# Shaping a minibinder against a ubiquinol-cytochrome c reductase iron-sulfur subunit

The target is the ubiquinol-cytochrome c reductase iron-sulfur subunit from Hyphomicrobium.

Target sequence: MTGDKEGQTVVPDDVQIGQPPLLVYPMDPKTQDVFGSRANLLILMRVPETDLDPPTKPHSADGIVAYSGICTHEGCPISGQHENPRMALCNCHGSTFDLGNNGTVVHGPATRRLAMLPVTITDGTLVVAGRLNGPIGPPTS

Starting binder: QFFVMSSSGSESKLEKEVKELAYKILKDNYGVSKKEFDKFYEYYGLFQFLFTFKNKETAEEIVKELEEMYKEFKAQ

Backbone model:
């Protein structure tokens, strides 16, 4: 059952090359507060470090990248596995994002890139290392 | 902050408190309406505001960071 790991803290080994994007929410480890509002939905994916473009690599951790999980076309959760392991696919309409290159749109209908969340590994734990580098979700009118 | 796998999401008590503080700061310093703040919040999500509050040492630094975030939002 896909819910067997529900509520578990993600460790770096949970994010494997060739797996679909892992959908997660941020949590405060001191209070165990899960920040589960939809705007906080994120995806994690591991990309070989040699496949990360130079602007993206400094914000990754052992090949793991984090992005907003809210598709910039119409706000669907991004969960699709693309045949190219550095790409994330939104199954709603086929929008495709290059997670190795700052979330750049590779194939529409989305037109806005995914916002990237810097991460690092501290004491064997994956942690947030900065703020999102852009807006979440569809462009406002 | 850590990451957790979850299929459900809801606003935590802490998220509500952080939103209210950020809204008060922007309202008091820039006259931002509640509706405009809600749009601004959706633009960045909670943990960006929480990250700001937890990683800045003074109220002046917090206000400055929120100002920069708000300016980025308005430049859209």
């Amino acid at each position: 059952m896909t819910g067997d790991k529900e509520g578990q803290t993600v460790v770096p080994d949970d994010v494997q090359i060739g797996q679909p994007p892992l959908l997660v929410y941020p949590m405060d480890p001191k209070t165990q507060d899960v920040f589960g509002s939809r705007a906080n939905l994120l995806i994690l994916m591991r990309v070989p470090e040699t496949d990360l473009d130079p602007p993206t690599k400094p914000h990754s951790a052992d090949g793991i990248v984090a992005y907003s999980g809210i598709c910039t076309h119409e706000g669907c959760p991004i969960s699709g596995q693309h045949e190219n392991p550095r790409m994330a696919l939104c199954n709603c309409h086929g929008s495709t994002f290059d997670l190795g290159n700052n979330g750049t749109v590779v194939h529409g209908p989305a037109t806005r890139r995914l916002a990237m969340l810097p991460v690092t590994i501290t004491d064997g734990t994956l942690v947030v290392a900065g703020r999102l580098n852009g807006p979440i979700g569809p462009p406002t009118s | 902050q850590f990451f957790v796998m979850s299929s459900s999401g809801s606003e935590s008590k802490l998220e509500k408190e952080v939103k209210e503080l950020a809204y008060k700061i922007l309202k008091d310093n820039y006259g931002v309406s509640k509706k405009e703040f809600d749009k601004f919040y959706e633009y960045y999500g909670l943990f960006q505001f929480l990250f700001t509050f937890k990683n800045k040492e003074t109220a002046e630094e917090i206000v400055k960071e929120l100002e920069e975030m708000y300016k980025e939002f308005k430049a859209q």

All structures and outcomes here came from computational prediction, and none was measured in an experiment.

## The binder's strand and its neighbouring helices

Round 1 tried V4F, and the modelled interaction was essentially unchanged. In the binder's strand, V4 had made a backbone hydrogen bond with target Y25 and rested against target M27 and V34. The variant could not be placed reliably, so the ring's contacts were unknown. The starting design remained the running best.

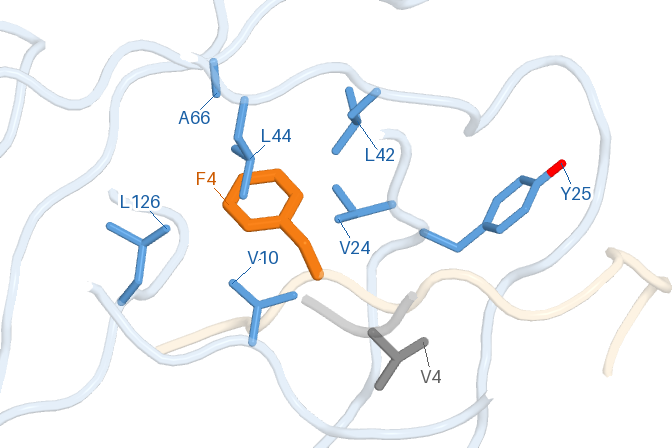
V4F, with the variant laid onto the earlier pose near target V24, Y25 and L42, showing the old side chain in gray, the new one in orange and target residues in blue. Only one of the repeated predictions is pictured each time, with dashes for its possible hydrogen bonds; a bond that most other predictions lack is treated as absent in the text.

Round 2 combined V4A, S7N, L50M and F51M, and the modelled interaction got weaker. Besides V4's contacts, the original residues had supplied a hydrogen bond from loop residue S7 to target E6, and helix packing of L50 against target F35 and F51 against target V128 and G130. Lost nonpolar packing may have mattered, but without a dependable pose or separate tests, no replacement could be blamed.

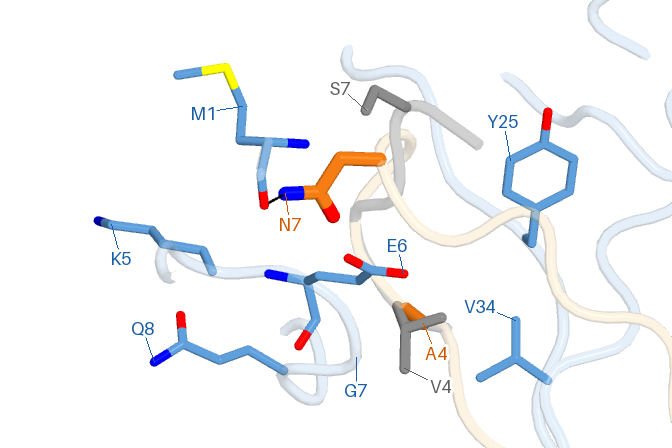
V4A and S7N near target E6, Y25 and V34.

In round 3, M5N, S10E, Y41F and M69L left the modelled interaction about level. Binder N5 gave up methionine's packing against target K5, V10, D14 and L22 but kept the backbone bonds to target G7 and Q8. Binder E10 likewise kept a backbone bond to target G36, while helix positions 41 and 69 had little or no contact. Backbone bonds can survive very different side chains, which may explain the tolerance.

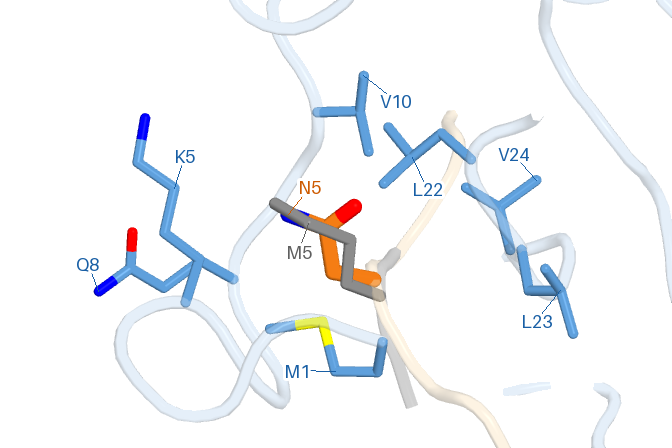
M5N near target K5, Q8, V10 and L22.

Round 4 brought S10M, Y43W, Y44N and Q48F, with no appreciable change in the modelled interaction. Binder positions 10 and 43 retained their backbone bonds to target G36 and I136, and position 44 stayed peripheral. Binder W43 lost tyrosine's packing against target P135, and F48 lost glutamine's contacts with target R131 and L132. The pose also shifted, with binder F3 taking over Q1's backbone bond to target V128, so gains may have offset losses.

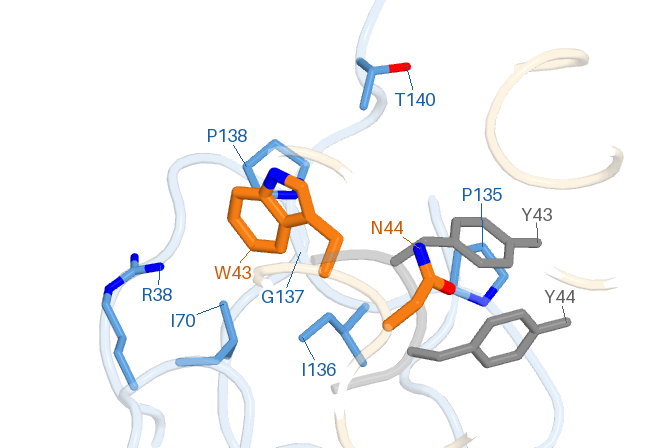
Y43W and Y44N near target P135 and I136.

Q48N alone, in round 5, also left the modelled interaction much as it was. The shorter amide still touched target L132 but no longer bonded to its backbone or reached target R131. Glutamine's extra reach apparently added little, and the starting design was still the running best.

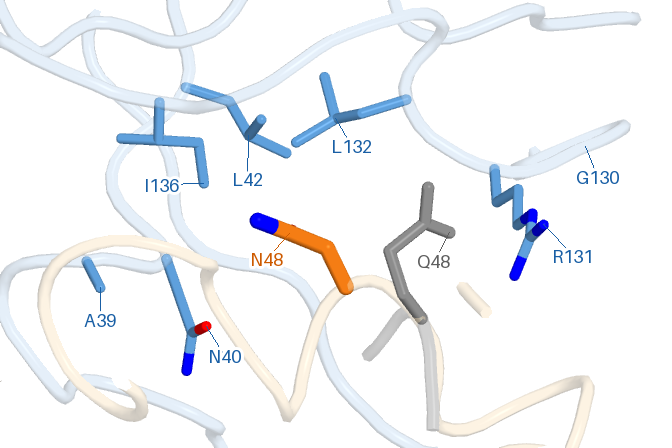
Q48N near target R131 and L132.

Round 6 introduced F2L, V4F, S10K and L46I, and the modelled interaction got stronger. The binder's strand slid along the target by one residue. Binder F4 now filled the hydrophobic pocket previously occupied by F3, lined by target V24, L42, L44, L117, V119 and L126 to V128. Binder F3 moved to F2's old site by target M27, and L2 took over Q1's backbone bond to target V128 while packing against target D28 and F35.

Binder K10 kept the bond to target G36, and I46 added packing against target N40. The new register plausibly helped, but V4F alone had brought no gain, so the credit belonged to the combination. All four replacements entered the running best.

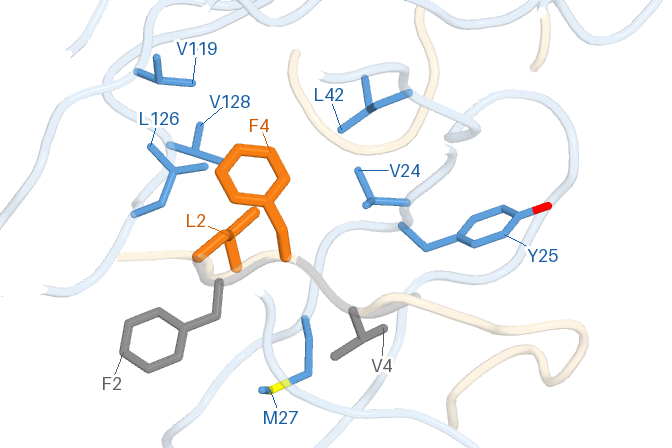
V4F and F2L near target V24, M27, L42, L126 and V128.

With L2I in round 7, the modelled interaction held steady. Isoleucine preserved the backbone bond to target V128 and traded contact with target F35 for P26. Either branched hydrophobic side chain seemed adequate, and L2 stayed.

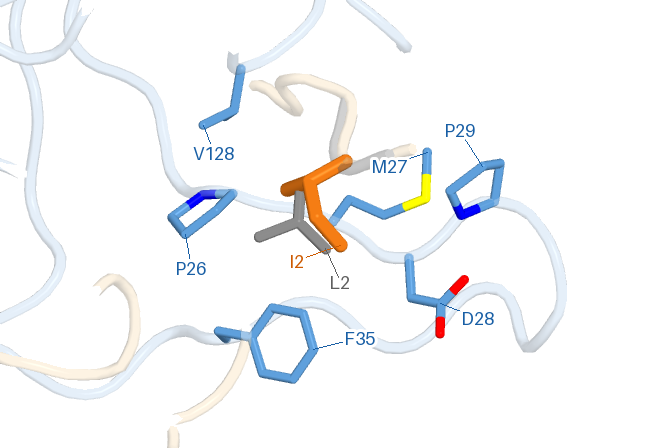
L2I near target P26, D28, F35 and V128.

## Helix contacts and the shifted strand

Round 8 tested F47V, which weakened the modelled interaction. From its helix, binder F47 had reached target P26, N40, L42, L117 and L132, whereas valine reached only P26. A new salt bridge between binder E42 and target R38 did not make up the difference. The small side chain probably left a largely nonpolar hollow underfilled.

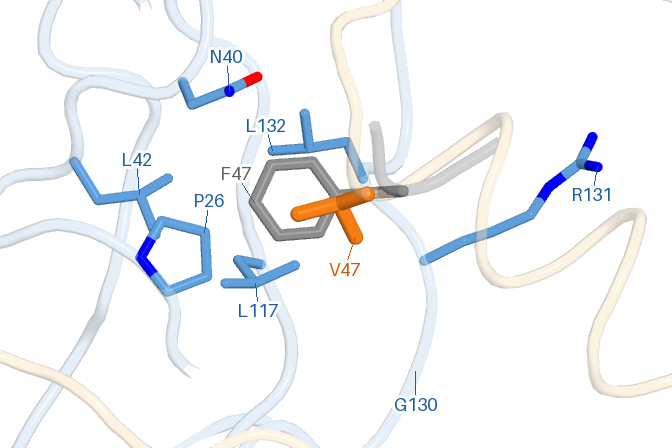
F47V near target P26, N40, L42, L117 and L132.

In round 9, Y43W made no real difference to the modelled interaction. Tryptophan kept the packing against target P135 and the backbone bond to target I136, though it lost contact with target T140. The larger ring offered no evident advantage and was not adopted.

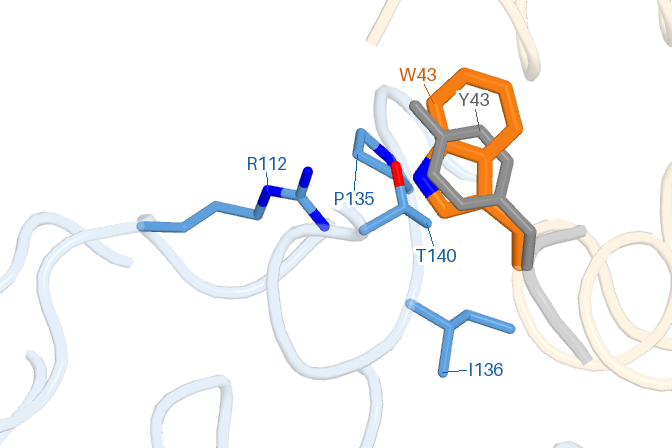
Y43W near target P135, I136 and T140.

Round 10 tried M5N by itself, and the modelled interaction stayed about the same. Since the register shift, binder M5 had occupied V4's original site, bonding to the backbone of target Y25. Asparagine kept that bond and the contacts with target G7, M27 and V34, losing those with target Q8 and T9. As in round 3, methionine's packing seemed dispensable, though M5 remained in the running best.

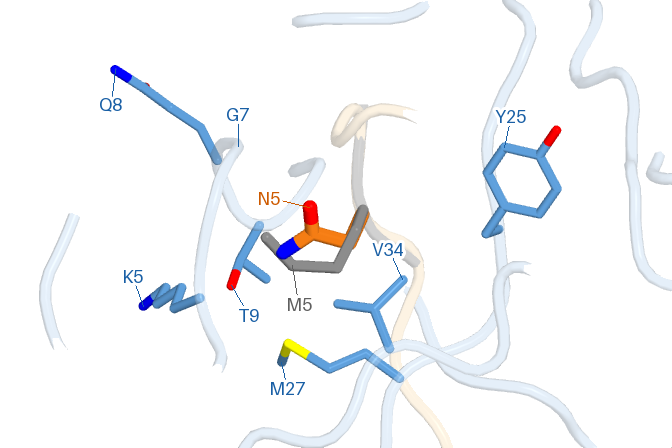
M5N near target G7, Y25, M27 and V34.

F3Q followed in round 11 and strengthened the modelled interaction. Glutamine kept the backbone bond to target M27 and the packing against target P29 and T125, but shed the ring's contacts with target T9, M27 and V127. Those losses did not explain the gain, although a polar side chain may have suited a site outside the pocket. Q3 joined the running best.

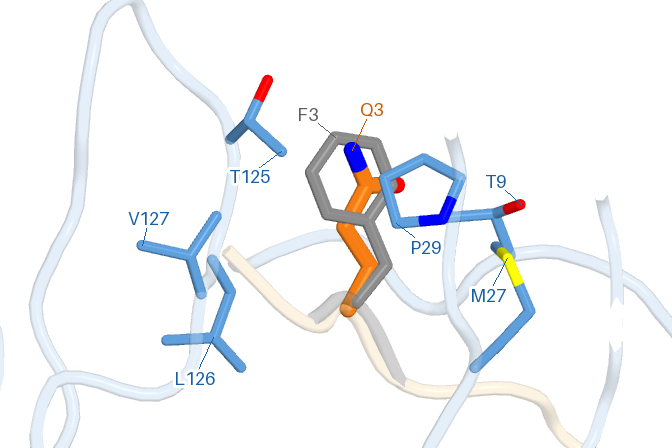
F3Q near target T9, M27, P29 and T125.

Round 12 paired Q3H with F47Y, and the modelled interaction became much weaker. Binder H3 reproduced glutamine's contacts, while Y47 lost phenylalanine's contacts with target L42 and I136. Burying a hydroxyl among nonpolar residues is often costly, making F47Y the likelier cause, but the pair was not separated.

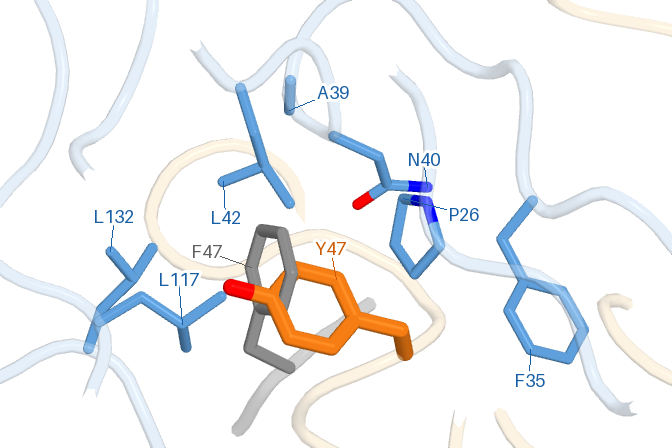
F47Y near target P26, L42, L117 and L132.

## Around target R131 and the hydrophobic pocket

In round 13, Y44H and Q48E made the modelled interaction much stronger. Binder H44, like the tyrosine before it, only grazed target L132 and I136. Binder E48 gave up glutamine's bond to the backbone of target L132 and formed a salt bridge with target R131. Charge pairing was the most plausible explanation, consistent with the lack of gain from uncharged residues at this position, though Y44H could have contributed. Both were carried into the running best.

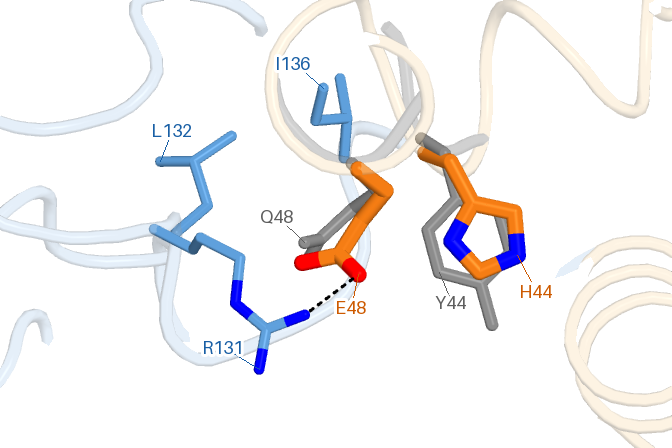
Q48E and Y44H near target R131, L132 and I136.

Round 14 combined F4I, L14R, Y43D and I46M, and the modelled interaction got much weaker. Binder I4 stayed in the pocket but no longer reached target L42, L117, V119 or V127. Binder D43 lost packing against target P135, and M46 lost it against target F35. Binder R14 still touched target F35 and gained a salt bridge with target D28. The lost hydrophobic packing probably outweighed that new charge pair, though each replacement's share was unknown.

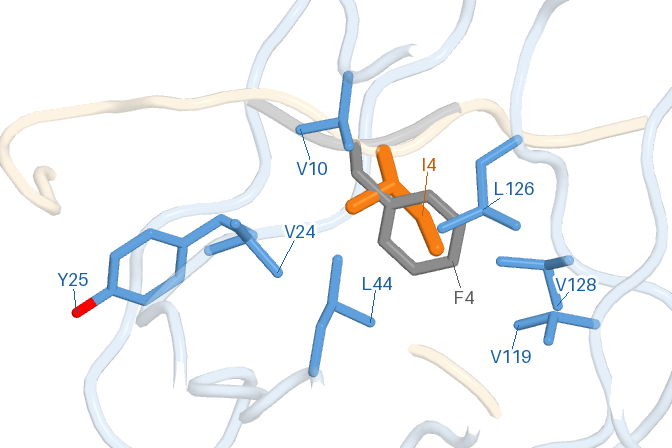
F4I near target V10, V24, L44, V119 and L126.

## Around target F35 and the binder's loops

L50V alone, in round 15, sharply weakened the modelled interaction. Binder L50 had packed against target F35, whereas valine made no stable target contact, and binder F47 also lost touch with target V128. Valine is shorter and less favorable in helices, so both reach and local structure may have suffered.

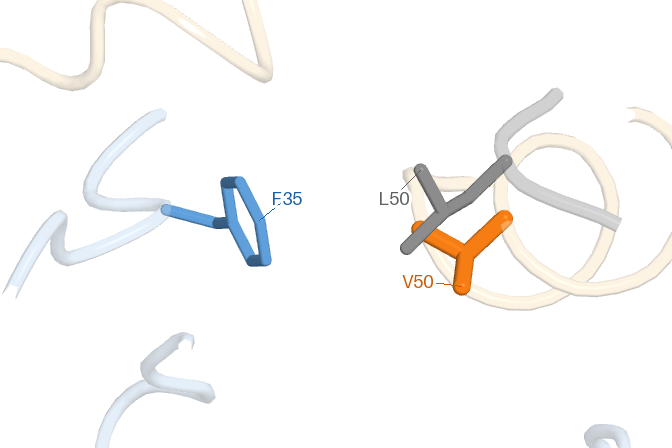
L50V beside target F35.

After Q1L, S8F, E48Y and F51E in round 16, the modelled interaction was far weaker. In the running best, binder Q1 touched target V127, S8 lay against target Y25 and G36, and both E48 and F51 met target R131. The variant removed the glutamate that formed the salt bridge and put a bulky ring in the loop. Either might have hurt, but the pose was too uncertain to tell.

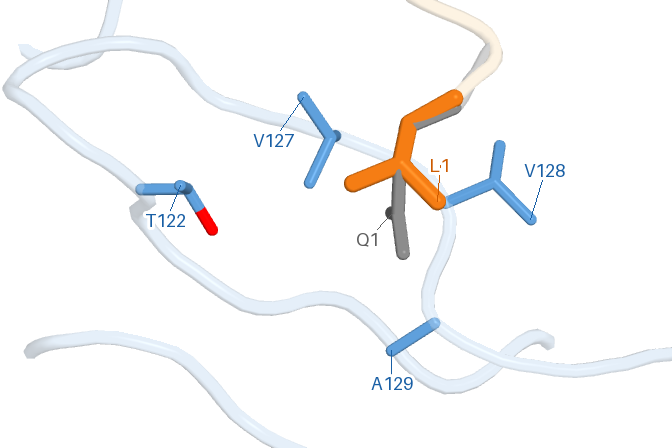
Q1L near target V127 and V128.

Round 17 tried S6A with T52I, and the modelled interaction weakened greatly. Binder A6 kept the backbone pairing with target Q8 but lacked serine's side-chain bond to that backbone, and nearby binder S8 lost its packing against target Y25 and G36. Position 52 had no lasting target contact in either form. The serine hydroxyl may have anchored the loop, although an indirect effect of T52I could not be excluded.

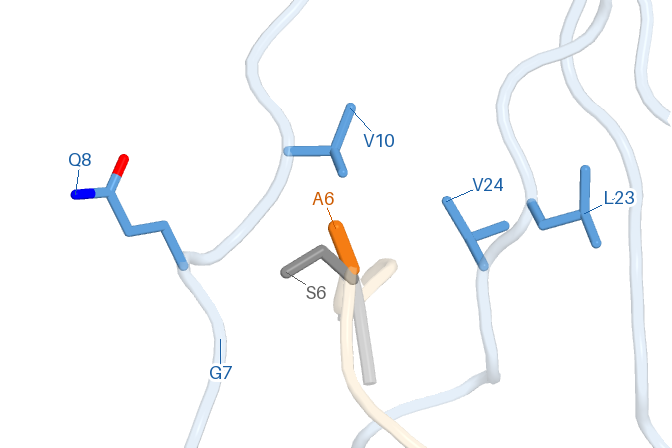
S6A near target G7, Q8 and V10.

In round 18, L14F gave a weaker modelled interaction. Both side chains packed against target F35 from the binder's first helix, while binder F47 lost contact with target V128. The contacts offered no clear explanation, though the larger ring may have disturbed the surrounding fit.

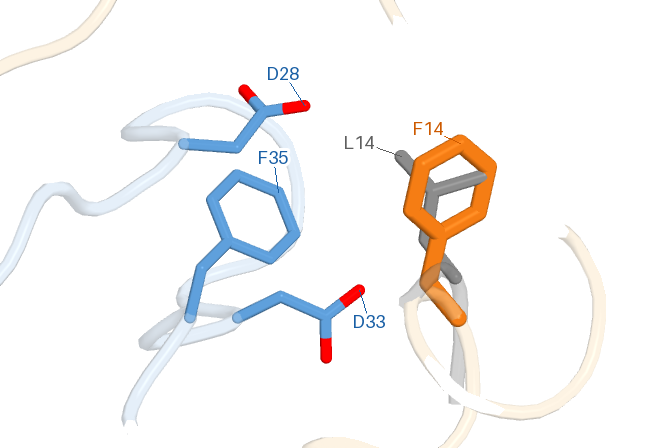
L14F near target D28, D33 and F35.

## The whole interface

The best design overall came from round 13, and its modelled interaction was much stronger than the starting design's, with a confidently predicted interface. It carried F2L, F3Q, V4F, S10K, Y44H, L46I and Q48E.

Final binder: QLQFMSSSGKESKLEKEVKELAYKILKDNYGVSKKEFDKFYEYHGIFEFLFTFKNKETAEEIVKELEEMYKEFKAQ

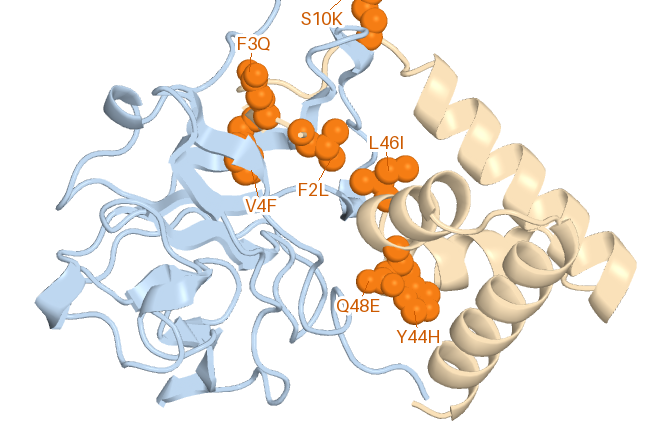
The final complex, with the target pale blue, the binder pale orange and side chains that differ from the start shown as orange spheres.

The predictions favored a binder strand paired through its backbone with target V10, Y25, M27 and V128, placing F4 in the hydrophobic pocket around target V24, L42 and L126. Along that strand, binder position 2 accepted leucine or isoleucine, position 3 did better with glutamine than phenylalanine, and position 5 tolerated a polar side chain.

On the helices, they favored phenylalanine at binder position 47 against target L42, L117 and L132, and leucine at positions 14 and 50 beside target F35, which binder I46 also covered. Glutamate at binder position 48, facing target R131, and serine at position 6, bonding to target Q8, were supported too, though only by rounds with several replacements.

The clearest changes to avoid were valine at binder position 47 or 50 and phenylalanine at position 14. Tyrosine at position 47 and isoleucine at position 4 were also suspect. Overall, the predictions favored nonpolar side chains sized to their sites, preserved backbone pairing and a negative charge within reach of target R131.